# Shaping a nanobody against a ubiquitin-like protein

Our target is a ubiquitin-like protein from bdelloid rotifers, or possibly one domain of it. The site we explore combines helices, strands and loops.

The target sequence: MTSIPVSIKHGGTTYHMHLDNQSDISKSEQFNLIANHIHIPSDRLKLIYKGKRYTKDNWHDLSLISNMNFLSIGEQNEDETNIDTKDIECIMHQLKVDRNTAVRALKLHPNTIDAILYLGNK

The starting nanobody: DVQLVESGGGLVQAGGSLRLSCAASGFTVSDYYMYWGRQAPGKGREWVSGIAGKSGLKAYASSVKGRFTISRDNAKNTLYLQMNNLKPEDTALYYCVKDVHGPGEEYNGDEPLLYWGQGTQVTVSS

Predicted structure:
Amino acid sequence: MTSIPVSIKHGGTTYHMHLDNQSDISKSEQFNLIANHIHIPSDRLKLIYKGKRYTKDNWHDLSLISNMNFLSIGEQNEDETNIDTKDIECIMHQLKVDRNTAVRALKLHPNTIDAILYLGNK
Amino acid sequence: DVQLVESGGGLVQAGGSLRLSCAASGFTVSDYYMYWGRQAPGKGREWVSGIAGKSGLKAYASSVKGRFTISRDNAKNTLYLQMNNLKPEDTALYYCVKDVHGPGEEYNGDEPLLYWGQGTQVTVSS
């Protein structure tokens, strides 16, 4: 089984992964696995290699080879560990903020009322 | 509802092997991107290995490549992680994760991204 090591840099973090590169694997699935690993939704992910920008729409143009180093651009999803999904969705609905904004507020103010007040003062 | 139940963890000596299982219900595992993550005490979460929906394309973190193998049994709706040549640094709570999107679906920014199980503890002693 052949695997291809790649690295992806996002901000100050470098992610390393090995992708199996056997047979007629869908390029879109390959892009989505990278997106999943670095926690950037594929709709928002841009990968830069040798000055060219790759999105889910043109990733098929890239022939992946070993030791390619990418720069990634896109907002990462916030880690929701130990945060109640109901609280996130409540804040998103009441204040019409995106999910990452709600999660960040709950990280600062685990009490949902305090998180709402925090965001409401902005 | 989506449910993920991990099992197969335990105490093992360095160099040993374990096989983790993740029994899934409420969805078909082959329709979604699935992965194993782990969290060691006092550290952030770490992506370990993933498997793409229809194609079954596999990917591994460099720290586990050659030692761990992800697989699935679609008839049993179960995800597996075969862990060989275990090291003390592999000690962690291991959990399986379902991405909310199937192949070709677009993320709209407002949905939960991940469903996960409670995890299964792997402890590797020297």
């Amino acid at each position: 089984m052949t695997s291809i090591p790649v690295s992806i840099k996002h901000g100050g973090t470098t992610y390393h992964m090995h992708l199996d590169n056997q047979s007629d694997i869908s390029k879109s699935e390959q892009f989505n696995l990278i997106a999943n690993h670095i926690h950037i939704p594929s709709d928002r992910l841009k990968l830069i290699y040798k000055g060219k920008r790759y999105t889910k729409d043109n990733w098929h143009d890239l022939s992946l080879i070993s030791n390619m180093n990418f720069l990634s651009i896109g907002e990462q999803n916030e880690d929701e560990t130990n945060i109640d999904t109901k609280d996130i969705e409540c804040i998103m609905h009441q204040l019409k903020v995106d999910r990452n904004t709600a999660v960040r507020a709950l990280k600062l103010h685990p009490n949902t009322i305090d998180a709402i007040l925090y965001l409401g003062n902005k | 509802d989506v449910q993920l139940v991990e099992s197969g963890g335990g105490l093992v000596q360095a160099g040993g092997s374990l096989r983790l299982s993740c029994a899934a219900s409420g969805f078909t595992v082959s329709d979604y991107y699935m992965y194993w993550g782990r969290q060691a005490p006092g550290k952030g979460r770490e992506w370990v290995s993933g498997i793409a929906g229809k194609s079954g394309l596999k990917a591994y973190a460099s720290s586990v490549k050659g030692r761990f193998t992800i697989s699935r049994d679609n008839a049993k709706n179960t995800l597996y992680l075969q862990m060989n040549n275990l090291k003390p640094e592999d000690t962690a709570l291991y959990y399986c994760v379902k991405d909310v999107h199937g192949p070709g679906e677009e993320y709209n920014g407002d949905e939960p991204l991940l469903y996960w199980g409670q995890g299964t503890q792997v402890t590797v002693s020297s």

Numbering runs sequentially along each chain, with no antibody scheme. Every structure and binding effect here is computed rather than measured. We compare each variant with the baseline, the best design so far.

## 1. Position 57

With leucine 57 to histidine in CDR2, the binder is predicted to underperform the baseline. Neither design settles into a reliable pose, so contacts cannot tell us why.

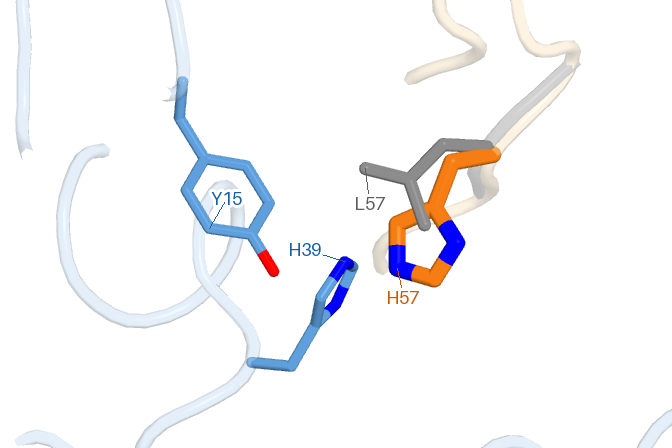
Leucine 57 to histidine near target Tyr15 and His39, with the old binder laid onto the new pose: old side chain gray, new orange, target blue. In every panel, a dashed line is a polar contact in that particular model; the description keeps to bonds found in a majority of the models.

## 2. Positions 33 and 58

With tyrosine 33 to phenylalanine and lysine 58 to arginine, the modelled binder outperforms the baseline. A credible pose emerges. In CDR1, Phe33 rests on the target's helical Glu29, Asn32 and Leu33. In CDR2, Arg58 meets target Asp20 through a salt bridge and a backbone hydrogen bond. Either replacement could be responsible, and we keep both.

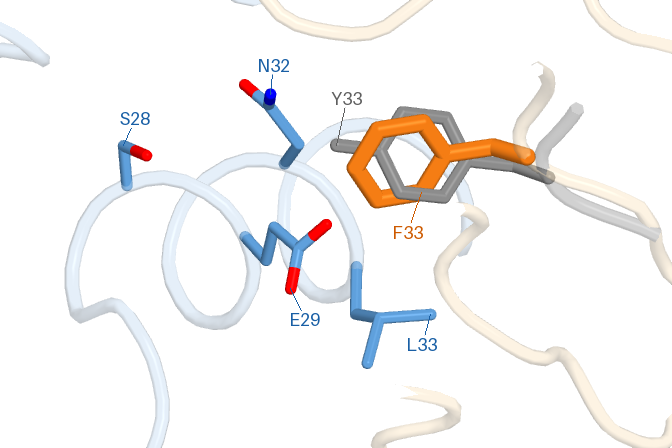
Tyrosine 33 to phenylalanine, beside target Glu29, Asn32 and Leu33.

## 3. Position 52

Relative to the baseline, alanine 52 to arginine makes the predicted interaction much weaker. This CDR2 alanine sits against target Glu29. Arginine might seem a natural partner, yet the pose becomes uncertain, perhaps for lack of room.

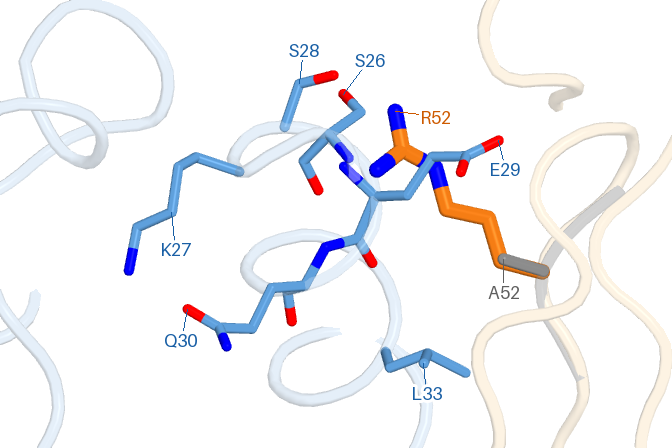
Alanine 52 to arginine, laid onto the earlier pose near target Glu29, Gln30 and Leu33.

## 4. Position 52 again

With alanine 52 to methionine, the binder is expected to fall far below the baseline. Again, packing against target Glu29 gives way to an unreliable pose. Methionine is uncharged, so size is the likelier shared problem.

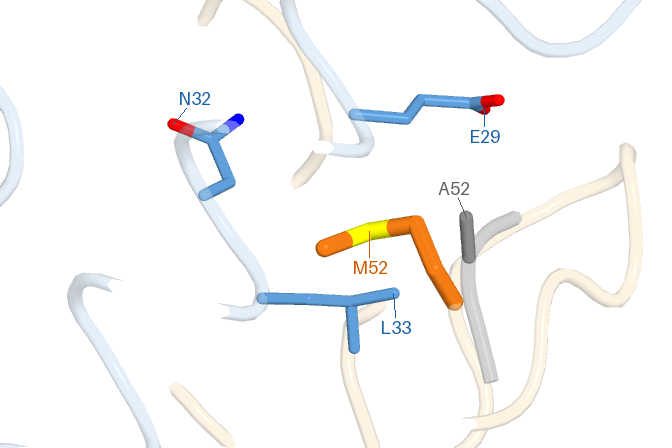
Alanine 52 to methionine, beside target Glu29, Asn32 and Leu33.

## 5. Position 53

With glycine 53 to proline, the binder far outperforms the baseline in the prediction. Both residues only graze target Glu29, so contacts don't explain the gain. Proline restricts the backbone and may hold CDR2 in a suitable shape. We carry it forward.

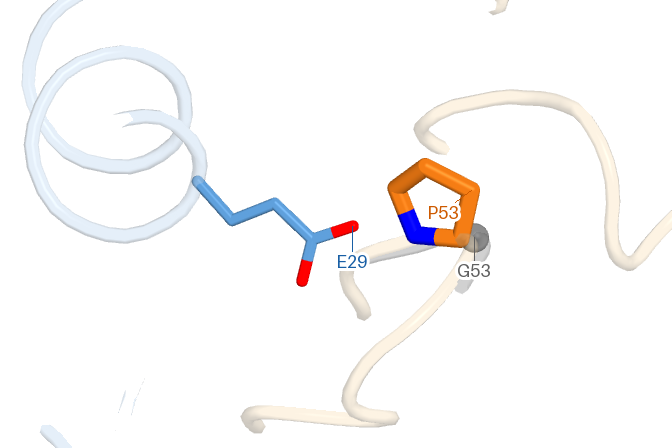
Glycine 53 to proline, beside target Glu29.

## 6. Position 50

Relative to the baseline, glycine 50 to threonine makes the computed interaction much weaker. The glycine, at the start of CDR2, brushes target Leu33. With threonine there is no dependable pose, suggesting that a branched side chain crowds this spot.

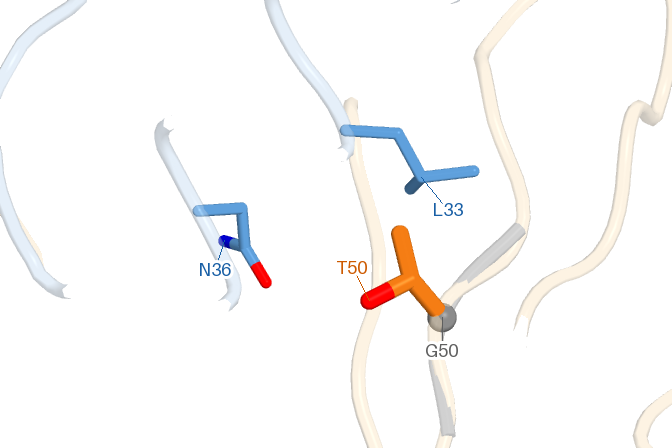
Glycine 50 to threonine, laid onto the earlier pose near target Leu33 and Asn36.

## 7. Positions 35 and 57

With tyrosine 35 to histidine and leucine 57 to alanine, the binder is predicted to trail the baseline. His35 in CDR1 still lies against target Asn36 and adds a hydrogen bond, but binder Trp47 loses its bond to that residue. Leu57 covers target Leu19, Asp20, Ile25, Gln30 and Leu33, whereas alanine reaches only Ile25. We cannot separate these effects.

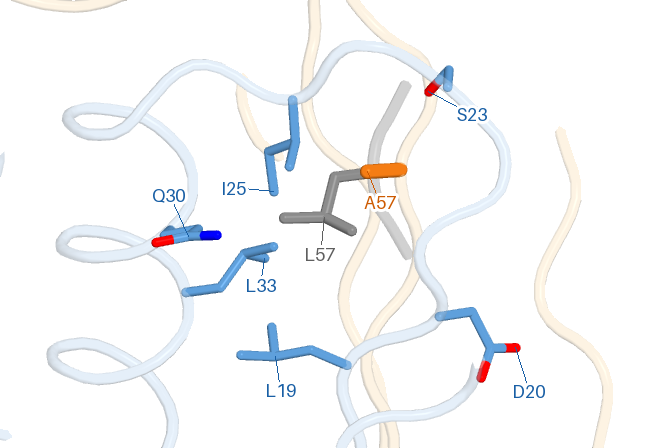
Leucine 57 to alanine, near target Leu19, Ile25 and Leu33.

## 8. Position 99

With aspartate 99 to glutamine in CDR3, the modelled binder outperforms the baseline. Aspartate has no lasting target contact. The longer, neutral glutamine hydrogen-bonds to target Asn32, and binder Tyr35 now does too. This polar network plausibly explains the gain, and Gln99 stays.

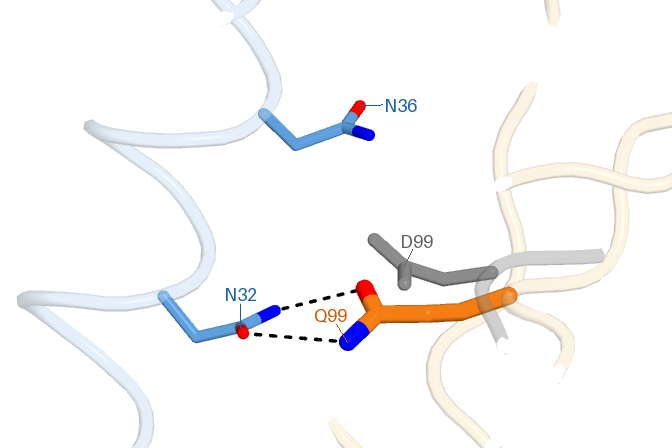
Aspartate 99 to glutamine, beside target Asn32 and Asn36.

## 9. Positions 53, 57 and 59

Relative to the baseline, proline 53 to asparagine, leucine 57 to lysine and alanine 59 to tyrosine make the predicted interaction much weaker. In the baseline, Pro53 skims target Glu29, while Leu57 and Ala59 both contact target Leu33. The variant has no reliable pose. Added flexibility, charge or bulk in CDR2 could each contribute.

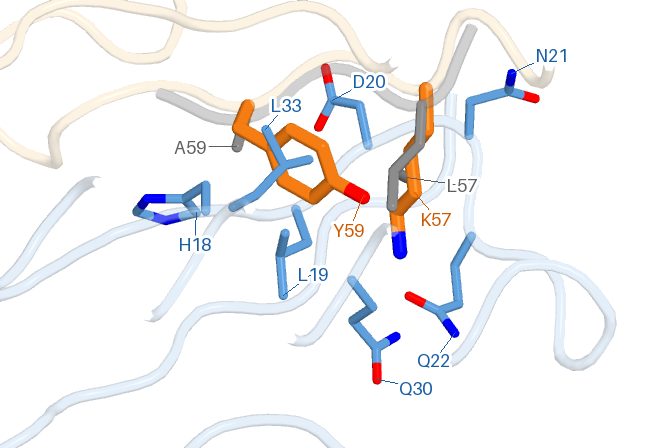
Leucine 57 to lysine and alanine 59 to tyrosine, laid onto the earlier pose near target Leu19, Gln30 and Leu33.

## 10. Positions 57, 109 and 110

With leucine 57 to alanine, glycine 109 to proline and aspartate 110 to tyrosine, the binder is predicted to outbind the baseline. Ala57 again touches only target Ile25. In CDR3, Pro109 makes a backbone hydrogen bond with target Arg99, where glycine has no steady contact. Tyr110 lies on target Val97 and Asp98, whereas aspartate contacts Met92. Binder Tyr107 also gains packing against target Asp43 and Arg44. A better-seated CDR3 may be the reason, though no replacement is isolated. All three stay.

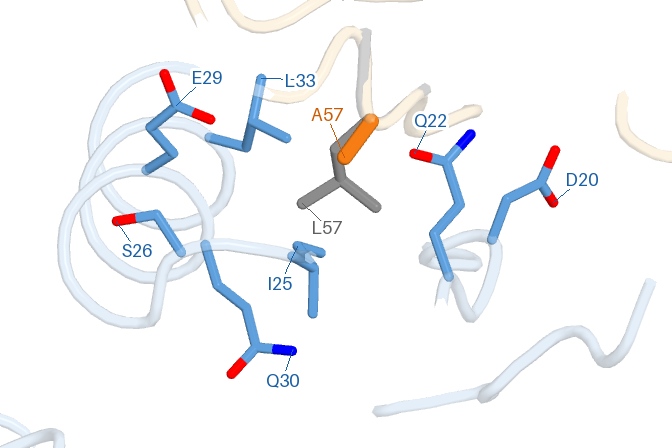
Leucine 57 to alanine, near target Ile25, Gln30 and Leu33.

## 11. Positions 51, 58 and 59

With isoleucine 51 to threonine, arginine 58 to asparagine and alanine 59 to phenylalanine, the modelled binder falls far short of the baseline. The original CDR2 residues graze target Leu33, bond to the Asp20 backbone and pack against Leu33, respectively. The pose now becomes uncertain. An aromatic at 59 again accompanies a large loss, so crowding is one possibility.

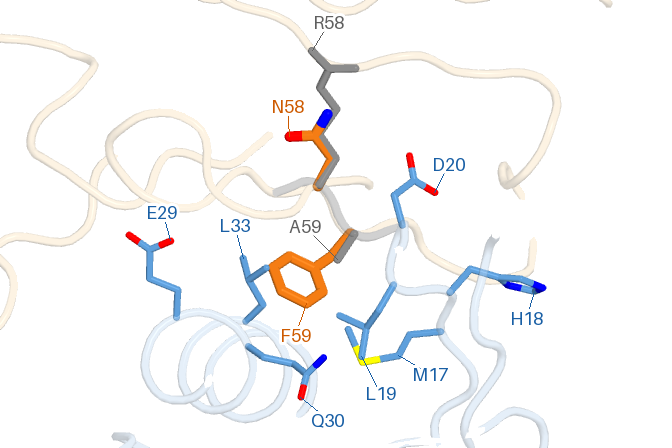
Alanine 59 to phenylalanine and arginine 58 to asparagine, laid onto the earlier pose near target Asp20 and Leu33.

## 12. Position 113

Relative to the baseline, leucine 113 to proline makes the computed interaction weaker. This CDR3 leucine nestles against target Pro41 and Asn77. Proline keeps Asn77 but trades Pro41 for Arg99, and binder Tyr35 loses its bond to target Asn32. Leucine's nonpolar reach probably suits this spot better.

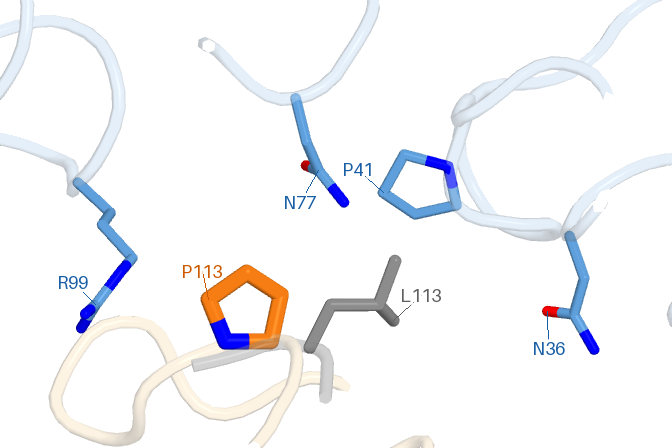
Leucine 113 to proline, near target Pro41, Asn77 and Arg99.

## 13. Positions 106 and 113

With glutamate 106 to serine and leucine 113 to proline, the binder is expected to underperform the baseline. Both versions of CDR3 residue 106 only brush target Asp43, serine also grazing Lys56. Pro113 again gives up target Pro41, and binder Tyr35 and Trp47 lose their bonds to target Asn32 and Asn36. Serine does not rescue the proline.

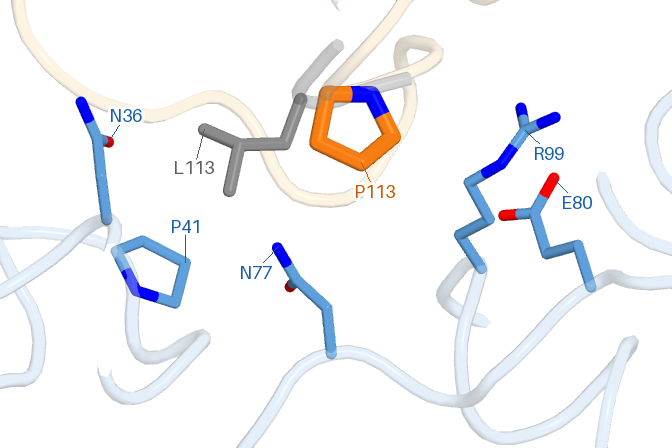
Leucine 113 to proline, near target Asn36, Pro41 and Asn77.

## 14. Positions 50, 109 and 110

With glycine 50 to phenylalanine, proline 109 to lysine and tyrosine 110 to arginine, the binder falls far behind the baseline in the prediction. No trustworthy pose remains. Phenylalanine may crowd target Leu33, as we suspect threonine does. The other replacements put positive charges where proline and tyrosine meet target Val97, Asp98 and the positive Arg99, which may also hurt.

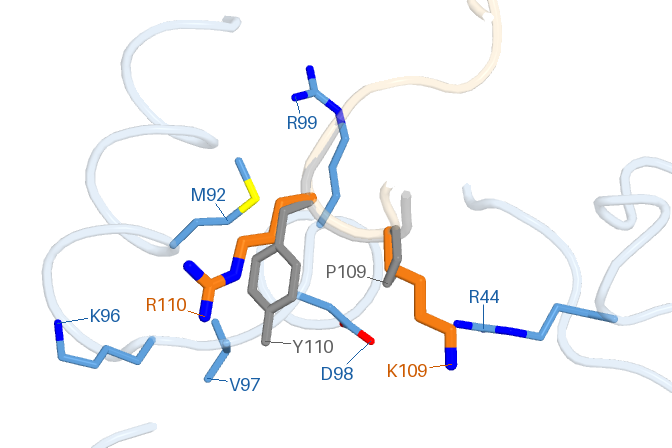
Tyrosine 110 to arginine and proline 109 to lysine, laid onto the earlier pose near target Val97, Asp98 and Arg99.

## 15. Position 107

Relative to the baseline, tyrosine 107 to phenylalanine makes the predicted interaction neither stronger nor weaker. The ring still lies against target Pro41, Asp43 and Arg44, and the backbone bond to Asp43 survives. The hydroxyl's bond to target Asn77 disappears and seems dispensable. The baseline keeps tyrosine.

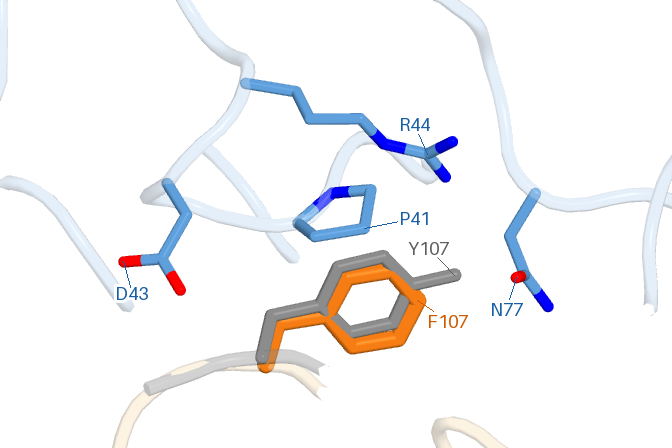
Tyrosine 107 to phenylalanine, among target Pro41, Asp43, Arg44 and Asn77.

## 16. Positions 99, 106 and 110

With glutamine 99 to glutamate, glutamate 106 to serine and tyrosine 110 to asparagine, the binder is predicted to underperform the baseline. Residue 99 switches its hydrogen bond from target Asn32 to Asn36, while 106 stays at the edge of target Asp43. Asn110 leaves target Val97 and Asp98 for Met92. Losing either the neutral amide at 99 or the aromatic packing could matter.

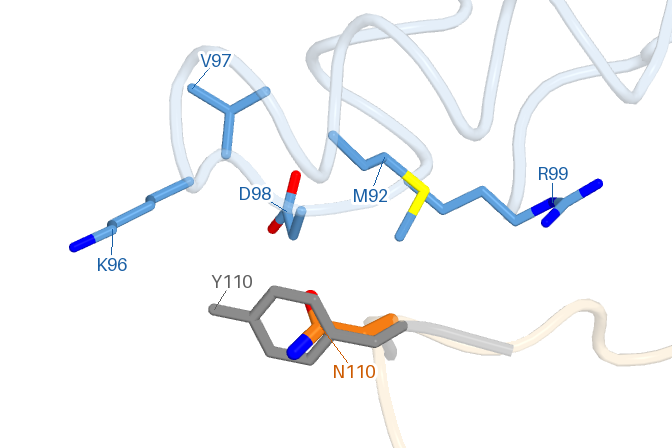
Tyrosine 110 to asparagine, near target Met92, Val97 and Asp98.

## 17. Position 101

With histidine 101 to threonine, the modelled binder roughly matches the baseline. Neither side chain at this CDR3 position keeps in contact with the target, which likely explains the tolerance. Histidine stays.

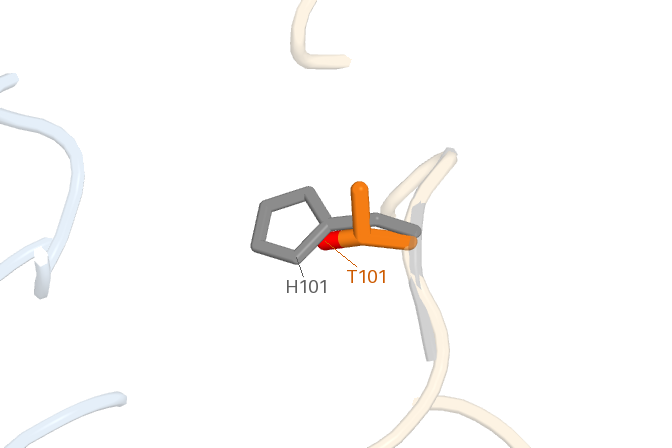
Histidine 101 to threonine, with no target residue close enough to draw.

## 18. Positions 106 and 114

Relative to the baseline, glutamate 106 to serine and leucine 114 to glycine leave the computed interaction about the same. Residue 106 still skims target Asp43, and residue 114 loses a faint contact with target Asn36. Both CDR3 side chains seem peripheral, and we keep neither replacement.

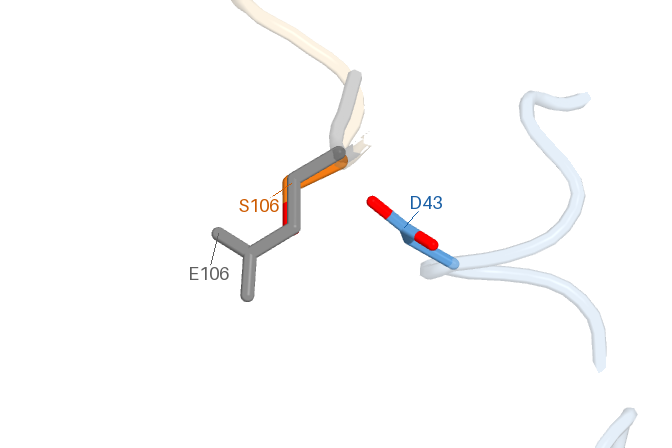
Glutamate 106 to serine, beside target Asp43.

## What this target wants

The best design is variant 10, carrying Phe33, Pro53, Ala57, Arg58, Gln99, Pro109 and Tyr110. It has a confident modelled interface and is predicted to bind far better than the start.

Its sequence: DVQLVESGGGLVQAGGSLRLSCAASGFTVSDYFMYWGRQAPGKGREWVSGIAPKSGARAYASSVKGRFTISRDNAKNTLYLQMNNLKPEDTALYYCVKQVHGPGEEYNPYEPLLYWGQGTQVTVSS

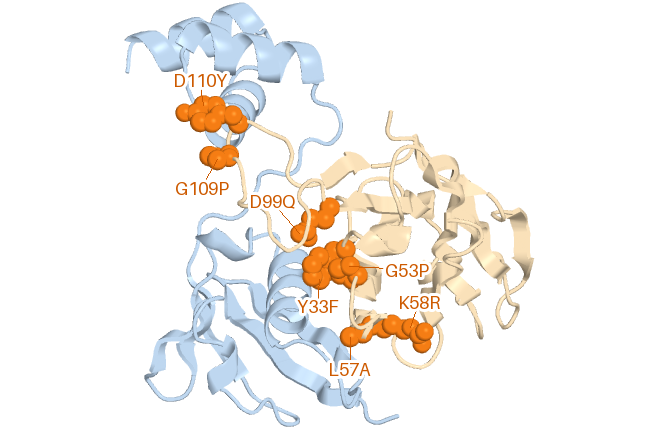
The final complex, target pale blue and binder pale orange, with side chains that differ from the start as orange spheres.

The predictions favor a close fit to the target helix from Glu29 to Asn36. On the binder, that means aromatics at 33, 35 and 47, a neutral amide at 99 reaching target Asn32, and proline at 53. Keep 50 and 52 tiny, and probably 59. Binder Arg58, Tyr60 and Ser62 add backbone hydrogen bonds along the target strand from His16 to Asp20.

In CDR3, the predictions favor a ring at 107 and leucine at 113 around target Pro41, with Pro109 and Tyr110, tested only in combinations, meeting target Val97 to Arg99. Binder positions 101, 106 and 114 look tolerant. Avoid proline at 113 and, above all, extra bulk where CDR2 approaches the target helix.